The surface of phenol hydroxylase from Alteromonadales covered by this antibody Fv combined charged and polar loops with hydrophobic side chains from neighbouring strands and a helix. Every structure and every effect of a sequence change described here was inferred by computation rather than measured.

The target sequence, possibly a single domain, was: MKTSYLDLDLIKRDGPFDEFKQDVSVVSVELKSGEQCHQILLMYPNEIIGMNGMSSLPFAVEEVNKVFQTKDDLSTRADMSWVFRERNSKF

The starting binder was: VH: QVQLVQSGAEVKKPGSSVKVSCEASGVSLDDLVISWVRQAPGQGLEWMGGIFPFFGVANYAQKFQGRVTITADGLTSTVYMELSRLRSEDTAVYFCARTFSDSSTGGKGLDIWGQGTMVTVSA VL: DIQMTQSPSSLSASVGDRVTITCRASQSIDSYLNWYQQKPGKAPSLLIFSASRLRSGVPSRFSGSGSGTDFTLTISSLQPEDFATYYCQQYVGYPWTFGQGTKVEIK

Numbering runs sequentially along each chain. Residues marked VH or VL belong to the binder, and all others to the target. Each variant was built on and compared with the reference, the best design up to that point.

The first variant examined was VL p.Asp30Tyr/p.Tyr94Asp. VL Asp30, in CDR-L1, had grazed Lys12, while VL Tyr94, in CDR-L3, had rested against Tyr44 and Pro45. Predicted binding was greatly diminished. No reliable pose emerged, so the cause was uncertain, although replacing a packed ring with a small acid was plausibly costly.

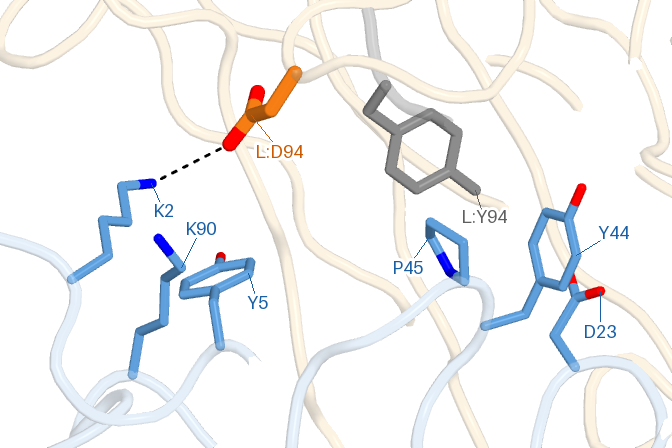
VL p.Tyr94Asp near Tyr44 and Pro45, with the old side chain gray, the new one orange and target residues blue. Here and below, any dashes link polar atoms that lie close in one sampled model; the text counts only contacts that most of the models share.

The binder was next modified through VH p.Ala58Val/VL p.Ser28Tyr, at CDR-H2 and CDR-L1 positions whose backbones had hydrogen-bonded to Arg87 and Lys12, respectively. Its predicted affinity held roughly steady, and neither substitution was retained. VL Tyr28 preserved its bond, as a backbone contact can despite a new side chain, whereas VH Val58 only brushed Arg87 and Phe91.

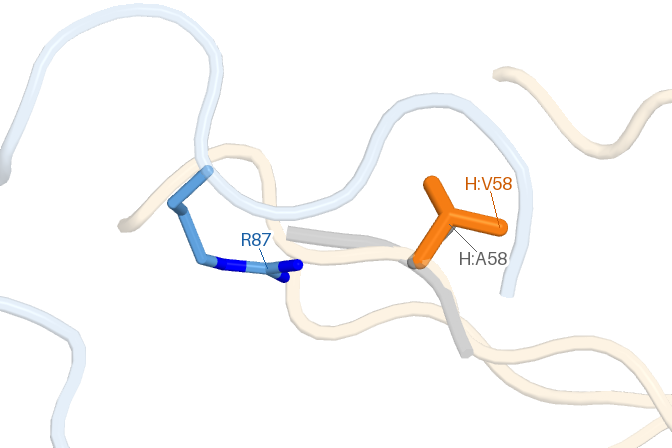
VH p.Ala58Val beside Arg87.

The VH p.Val33Ile/p.Val57Ile variant enlarged a CDR-H1 valine that had packed against Gln22 and a CDR-H2 valine that had lain against Met43 and Arg87. It was predicted to bind better and became the reference. Both isoleucines kept those partners, with VH Ile33 adding Asp23 and VH Ile57 adding Ile49. An extra carbon probably filled spare room at one or both sites.

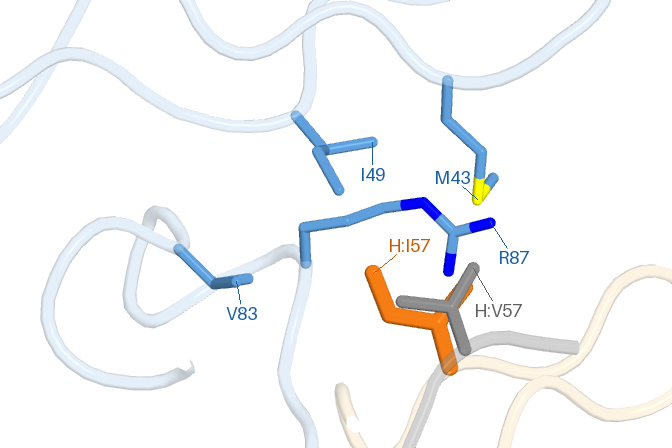
VH p.Val57Ile among Met43, Ile49, Val83 and Arg87.

When VL p.Val92Glu was introduced into CDR-L3, where the valine now only skimmed Leu8, Lys12, Tyr44 and Pro45, the predicted verdict was severe impairment. The complex had no dependable pose, and the loss of such light contacts did not explain so large a drop.

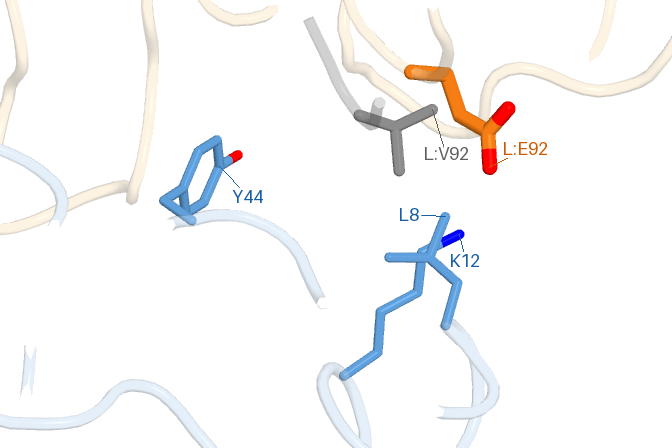
VL p.Val92Glu near Leu8, Lys12 and Tyr44.

In VH p.Phe52Ile/VL p.Tyr91Gln, the outgoing CDR-H2 ring had covered Lys21, Gln22 and Val24, and the CDR-L3 tyrosine had made a backbone hydrogen bond to Tyr44. What the pair produced was weaker predicted binding. VL Gln91 kept the backbone bond, but VH Ile52 packed only against Met43, and VL Trp96 lost its hydrogen bond to Tyr44. Either ring may have helped to seat the binder.

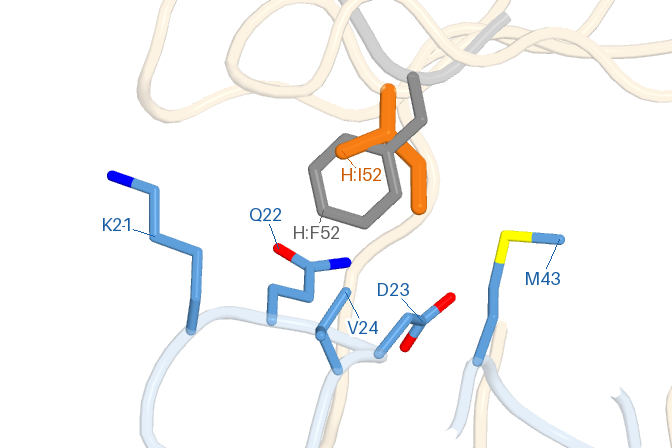
VH p.Phe52Ile with Lys21, Gln22, Val24 and Met43.

VH p.Phe55Leu/VL p.Tyr94His replaced the CDR-H2 phenylalanine nestled among Val24, Leu41, Asp79, Met80 and Val83, along with the tyrosine lying on Tyr44 and Pro45. Within the binder, this change sharply decreased predicted affinity. VH Leu55 no longer reached Leu41 or Met80, VL His94 found no stable partner, and both VL Tyr91 and VL Trp96 lost their bonds to Tyr44. The smaller side chains apparently loosened two separate patches.

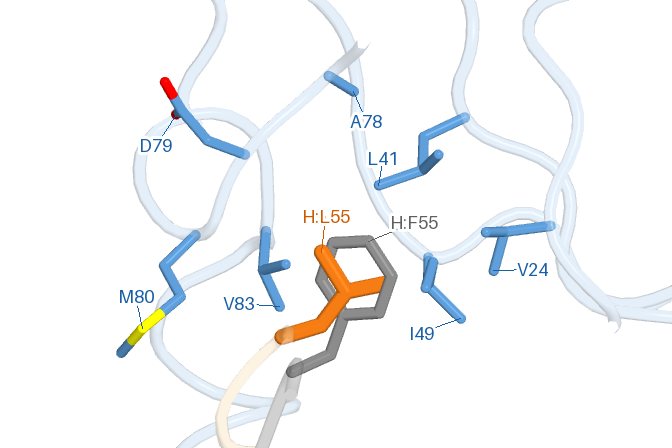
VH p.Phe55Leu among Val24, Leu41, Asp79, Met80 and Val83.

Next examined was VH p.Thr99His, at a CDR-H3 position whose backbone had hydrogen-bonded to Gln22. Predicted binding was enhanced, and the histidine was carried forward. It made the same backbone bond and nothing new, so the contacts left the gain unexplained; an effect on loop shape was one possibility.

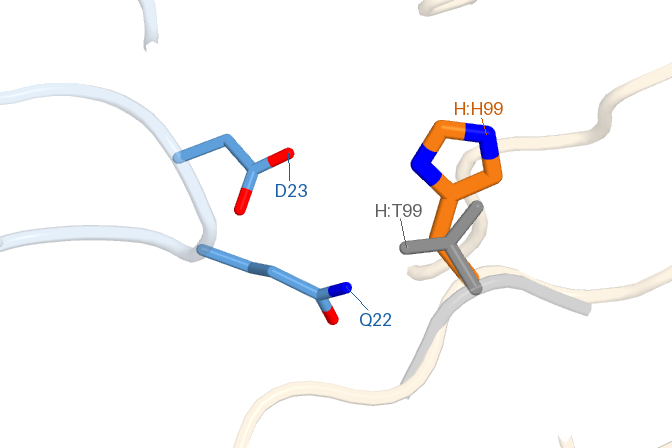
VH p.Thr99His beside Gln22 and Asp23.

Through VL p.Tyr32Leu, the binder lost a CDR-L1 ring that had no consistent contact with the target. Predicted affinity stayed about level, and the reference was kept. The leucine likewise engaged nothing, which probably explained the indifference. Elsewhere, VL Asp30 gained a salt bridge to Lys12 while VH Phe55 slipped off Met80.

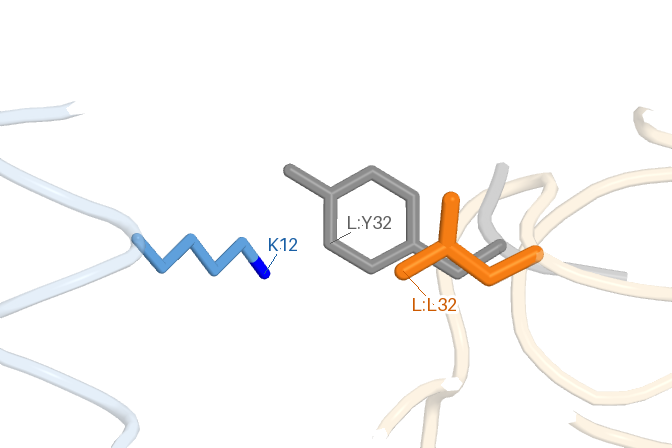
VL p.Tyr32Leu in the vicinity of Lys12.

The VH p.Ile33Tyr/p.Phe55Asn variant altered both the isoleucine against Gln22 and Asp23 and the phenylalanine in the largely hydrophobic patch around Val24, Leu41 and Val83. It was predicted to bind far worse. With no trustworthy pose, the reasons were conjectural: a small polar amide would suit that patch poorly, and tyrosine might have crowded the space that isoleucine filled.

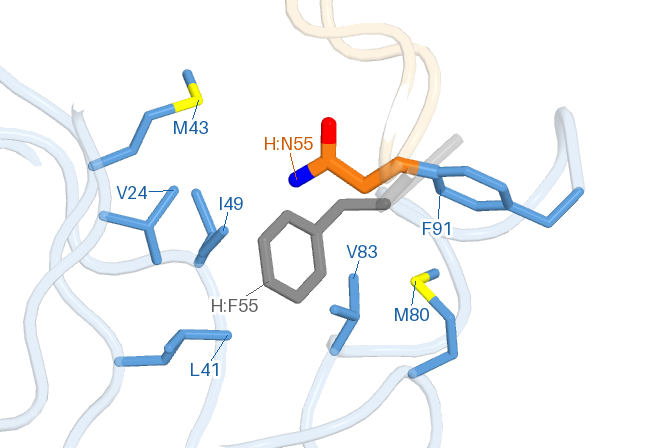
VH p.Phe55Asn with Val24, Leu41, Met80 and Val83.

With VH p.Phe54Trp/p.Ser101Leu introduced, at a CDR-H2 contact with Lys21 and a CDR-H3 contact with Gln22, the predicted verdict was impairment. Each larger residue kept its partner without gaining another, while VH Phe55 lost its packing against Asp79 and VH Lys108 its packing against Asp23. The added bulk may have displaced these neighbours.

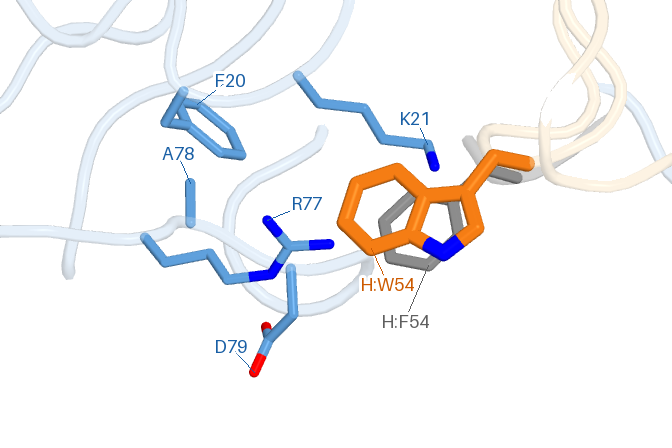
VH p.Phe54Trp near Phe20, Lys21 and Asp79.

VH p.Ile57Glu/p.His99Ser exchanged the isoleucine on Met43, Ile49 and Arg87 and the histidine bonded to Gln22. What resulted was weaker predicted binding. VH Ser99 maintained the backbone bond, and VH Glu57 formed salt bridges to Arg87 and Lys90, but the glutamate gave up the hydrophobic packing and sat near the like charge of Glu47. The new ion pairs apparently could not offset the lost packing, the lost histidine, or both.

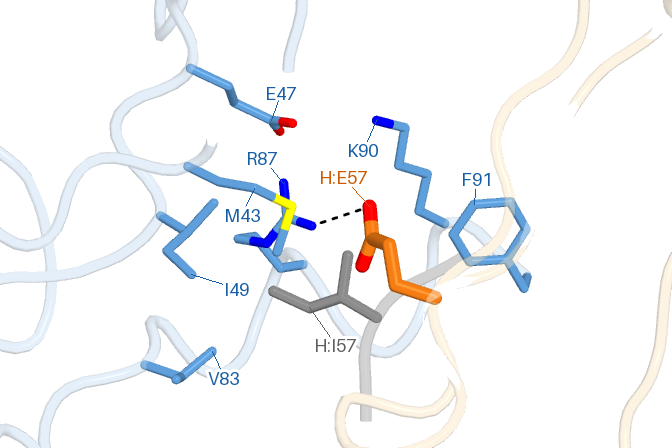
VH p.Ile57Glu among Met43, Glu47, Ile49, Arg87 and Lys90.

Within CDR-H2, VH p.Phe54Tyr/p.Asn59Glu changed the ring against Lys21 and an amide hydrogen-bonded to Arg87. It did not appreciably alter predicted affinity and was set aside. VH Tyr54 still lay on Lys21, while VH Glu59 formed a salt bridge with Arg87, hydrogen-bonded to Tyr5 and packed against Met43. Repulsion from nearby Glu47 may have cancelled those gains.

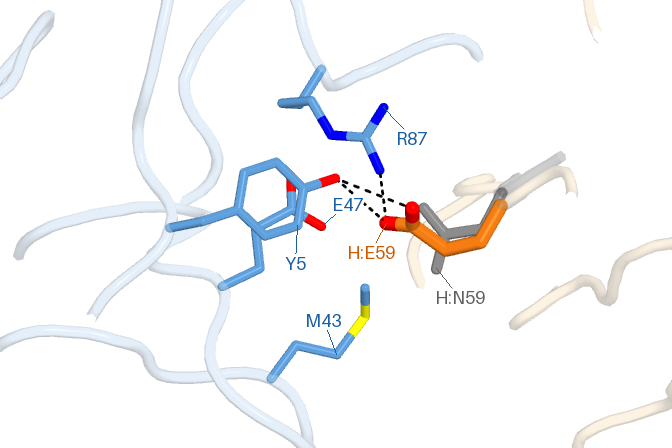
VH p.Asn59Glu with Tyr5, Met43, Glu47 and Arg87.

VL p.Asp30Ser/p.Gly93Arg was then examined, removing an aspartate that had grazed Lys12 and a CDR-L3 glycine at the fringe of Tyr44 and Pro45. Predicted binding was strongly diminished. VL Ser30 made no lasting contact, and although VL Arg93 reached Leu8, VL Trp96 lost both its bond and its packing with Tyr44. The arginine may have distorted the loop, and the more positive charge could also have been unwelcome near Lys12.

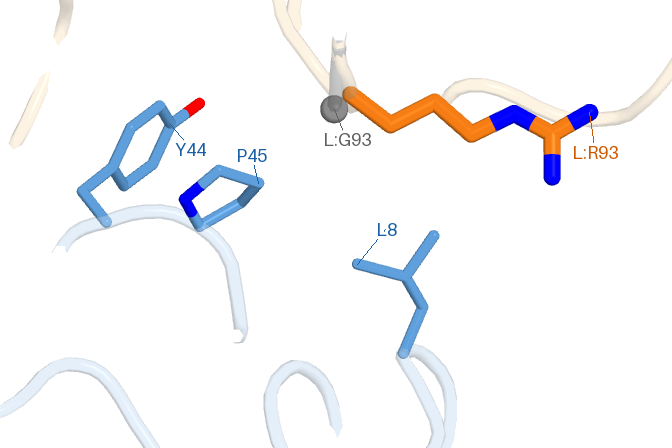
VL p.Gly93Arg near Leu8, Tyr44 and Pro45.

The binder was also modified through VH p.Phe55Leu/VL p.Gly93Ala, revisiting the ring in the hydrophobic patch and the glycine near Tyr44 and Pro45. Its predicted affinity fell. VH Leu55 held only Asp79 and Val83, VL Ala93 just brushed Leu8 and Pro45, and the VL Trp96 bond to Tyr44 disappeared. Leucine again seemed to underfill its site, and CDR-L3 may have needed the backbone freedom of glycine.

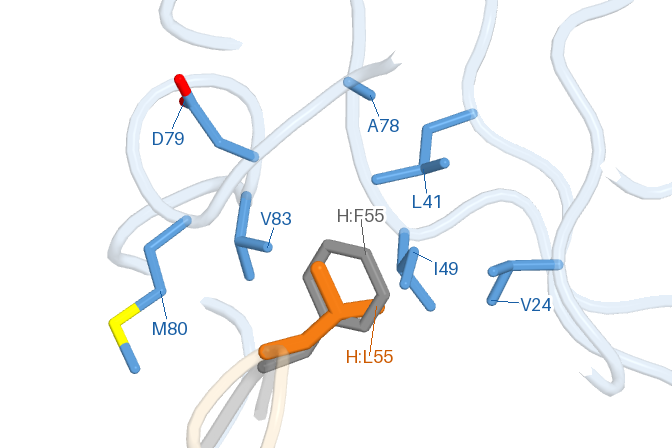
VH p.Phe55Leu with Val24, Leu41, Asp79 and Val83.

The VH p.Phe52Val/VL p.Val92Ala variant shrank a ring then resting on Val24 and Met43 and the valine skimming Leu8, Lys12, Tyr44 and Pro45. It was predicted to bind much worse. VH Val52 scarcely reached Met43, VL Ala92 made only glancing contacts, and VL Trp96 again lost its hydrogen bond. As with isoleucine at VH 52, a branched aliphatic side chain seemed a poor stand-in for the broad ring.

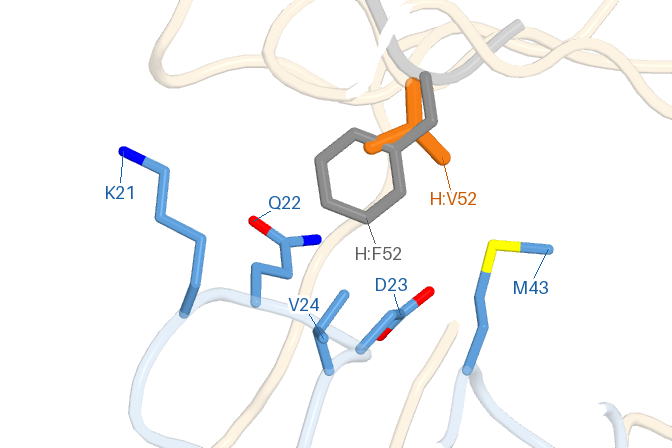
VH p.Phe52Val near Gln22, Val24 and Met43.

VH p.Thr105Pro/VL p.Val92Glu replaced a CDR-H3 threonine without a steady partner and the same lightly engaged CDR-L3 valine. On its introduction, the predicted verdict was improvement, and it became the reference. VL Glu92 packed against Leu8 and formed a salt bridge with Lys12, as VL Asp30 now also did, while VH Pro105 stayed clear of the target. The same glutamate had fared very badly before VH His99 and VH Pro105 were present, so its effect appeared to depend on context. Proline may have stiffened CDR-H3 helpfully, but no variant tested it alone.

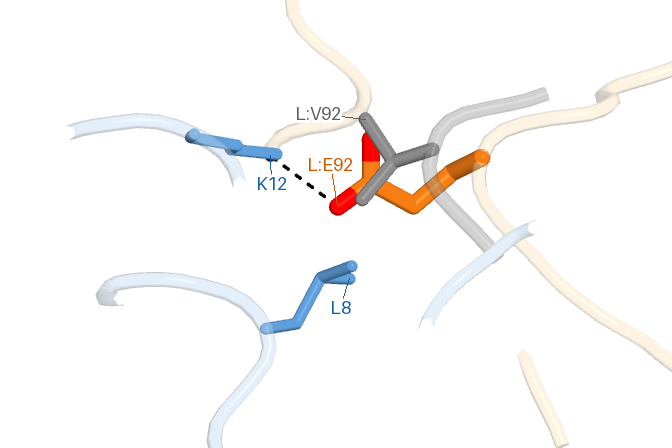
VL p.Val92Glu beside Leu8 and Lys12.

This design was the best overall, carrying VH p.Val33Ile/p.Val57Ile/p.Thr99His/p.Thr105Pro and VL p.Val92Glu. It was predicted to bind far better than the starting Fv, with a confidently modelled interface.

Its sequence was: VH: QVQLVQSGAEVKKPGSSVKVSCEASGVSLDDLIISWVRQAPGQGLEWMGGIFPFFGIANYAQKFQGRVTITADGLTSTVYMELSRLRSEDTAVYFCARHFSDSSPGGKGLDIWGQGTMVTVSA VL: DIQMTQSPSSLSASVGDRVTITCRASQSIDSYLNWYQQKPGKAPSLLIFSASRLRSGVPSRFSGSGSGTDFTLTISSLQPEDFATYYCQQYEGYPWTFGQGTKVEIK

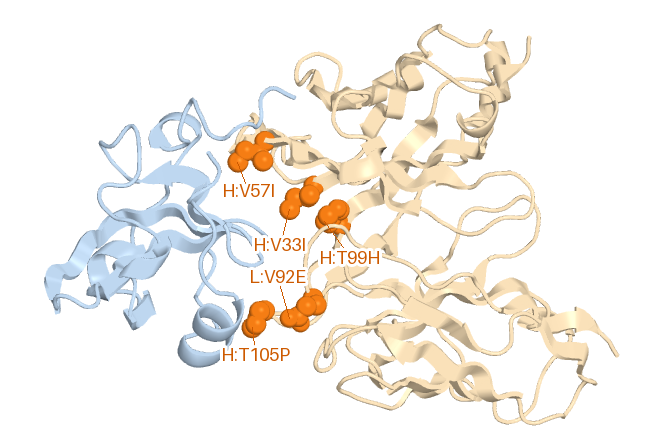
The final complex, with the target pale blue, the binder pale orange and side chains that differ from the start as orange spheres.

The predictions favored a hydrophobic CDR-H2, with phenylalanine at VH 55 against Val24, Leu41 and Val83, phenylalanine at VH 52 over Lys21, Gln22 and Val24, and isoleucine at VH 57 on Met43 and Ile49. Along the target loop from Lys21 to Asp23, they favored isoleucine at VH 33 and histidine at VH 99, alongside salt bridges from VH Asp31 and VH Lys108, which were never varied. Tyr44 was best served by aromatic VL Tyr91, Tyr94 and Trp96, with glycine kept at VL 93; every variant seen to lose the VL Trp96 hydrogen bond had weaker predicted binding. Lys12 accepted acidic partners at VL 30 and VL 92, the latter only in the final CDR-H3 setting.

The predictions argued against shrinking the rings at VH 52, VH 55 or VL 94, trading packing at VH 57 for an acid near Glu47, and enlarging VH 54 and VH 101 together, though these lessons all came from paired substitutions.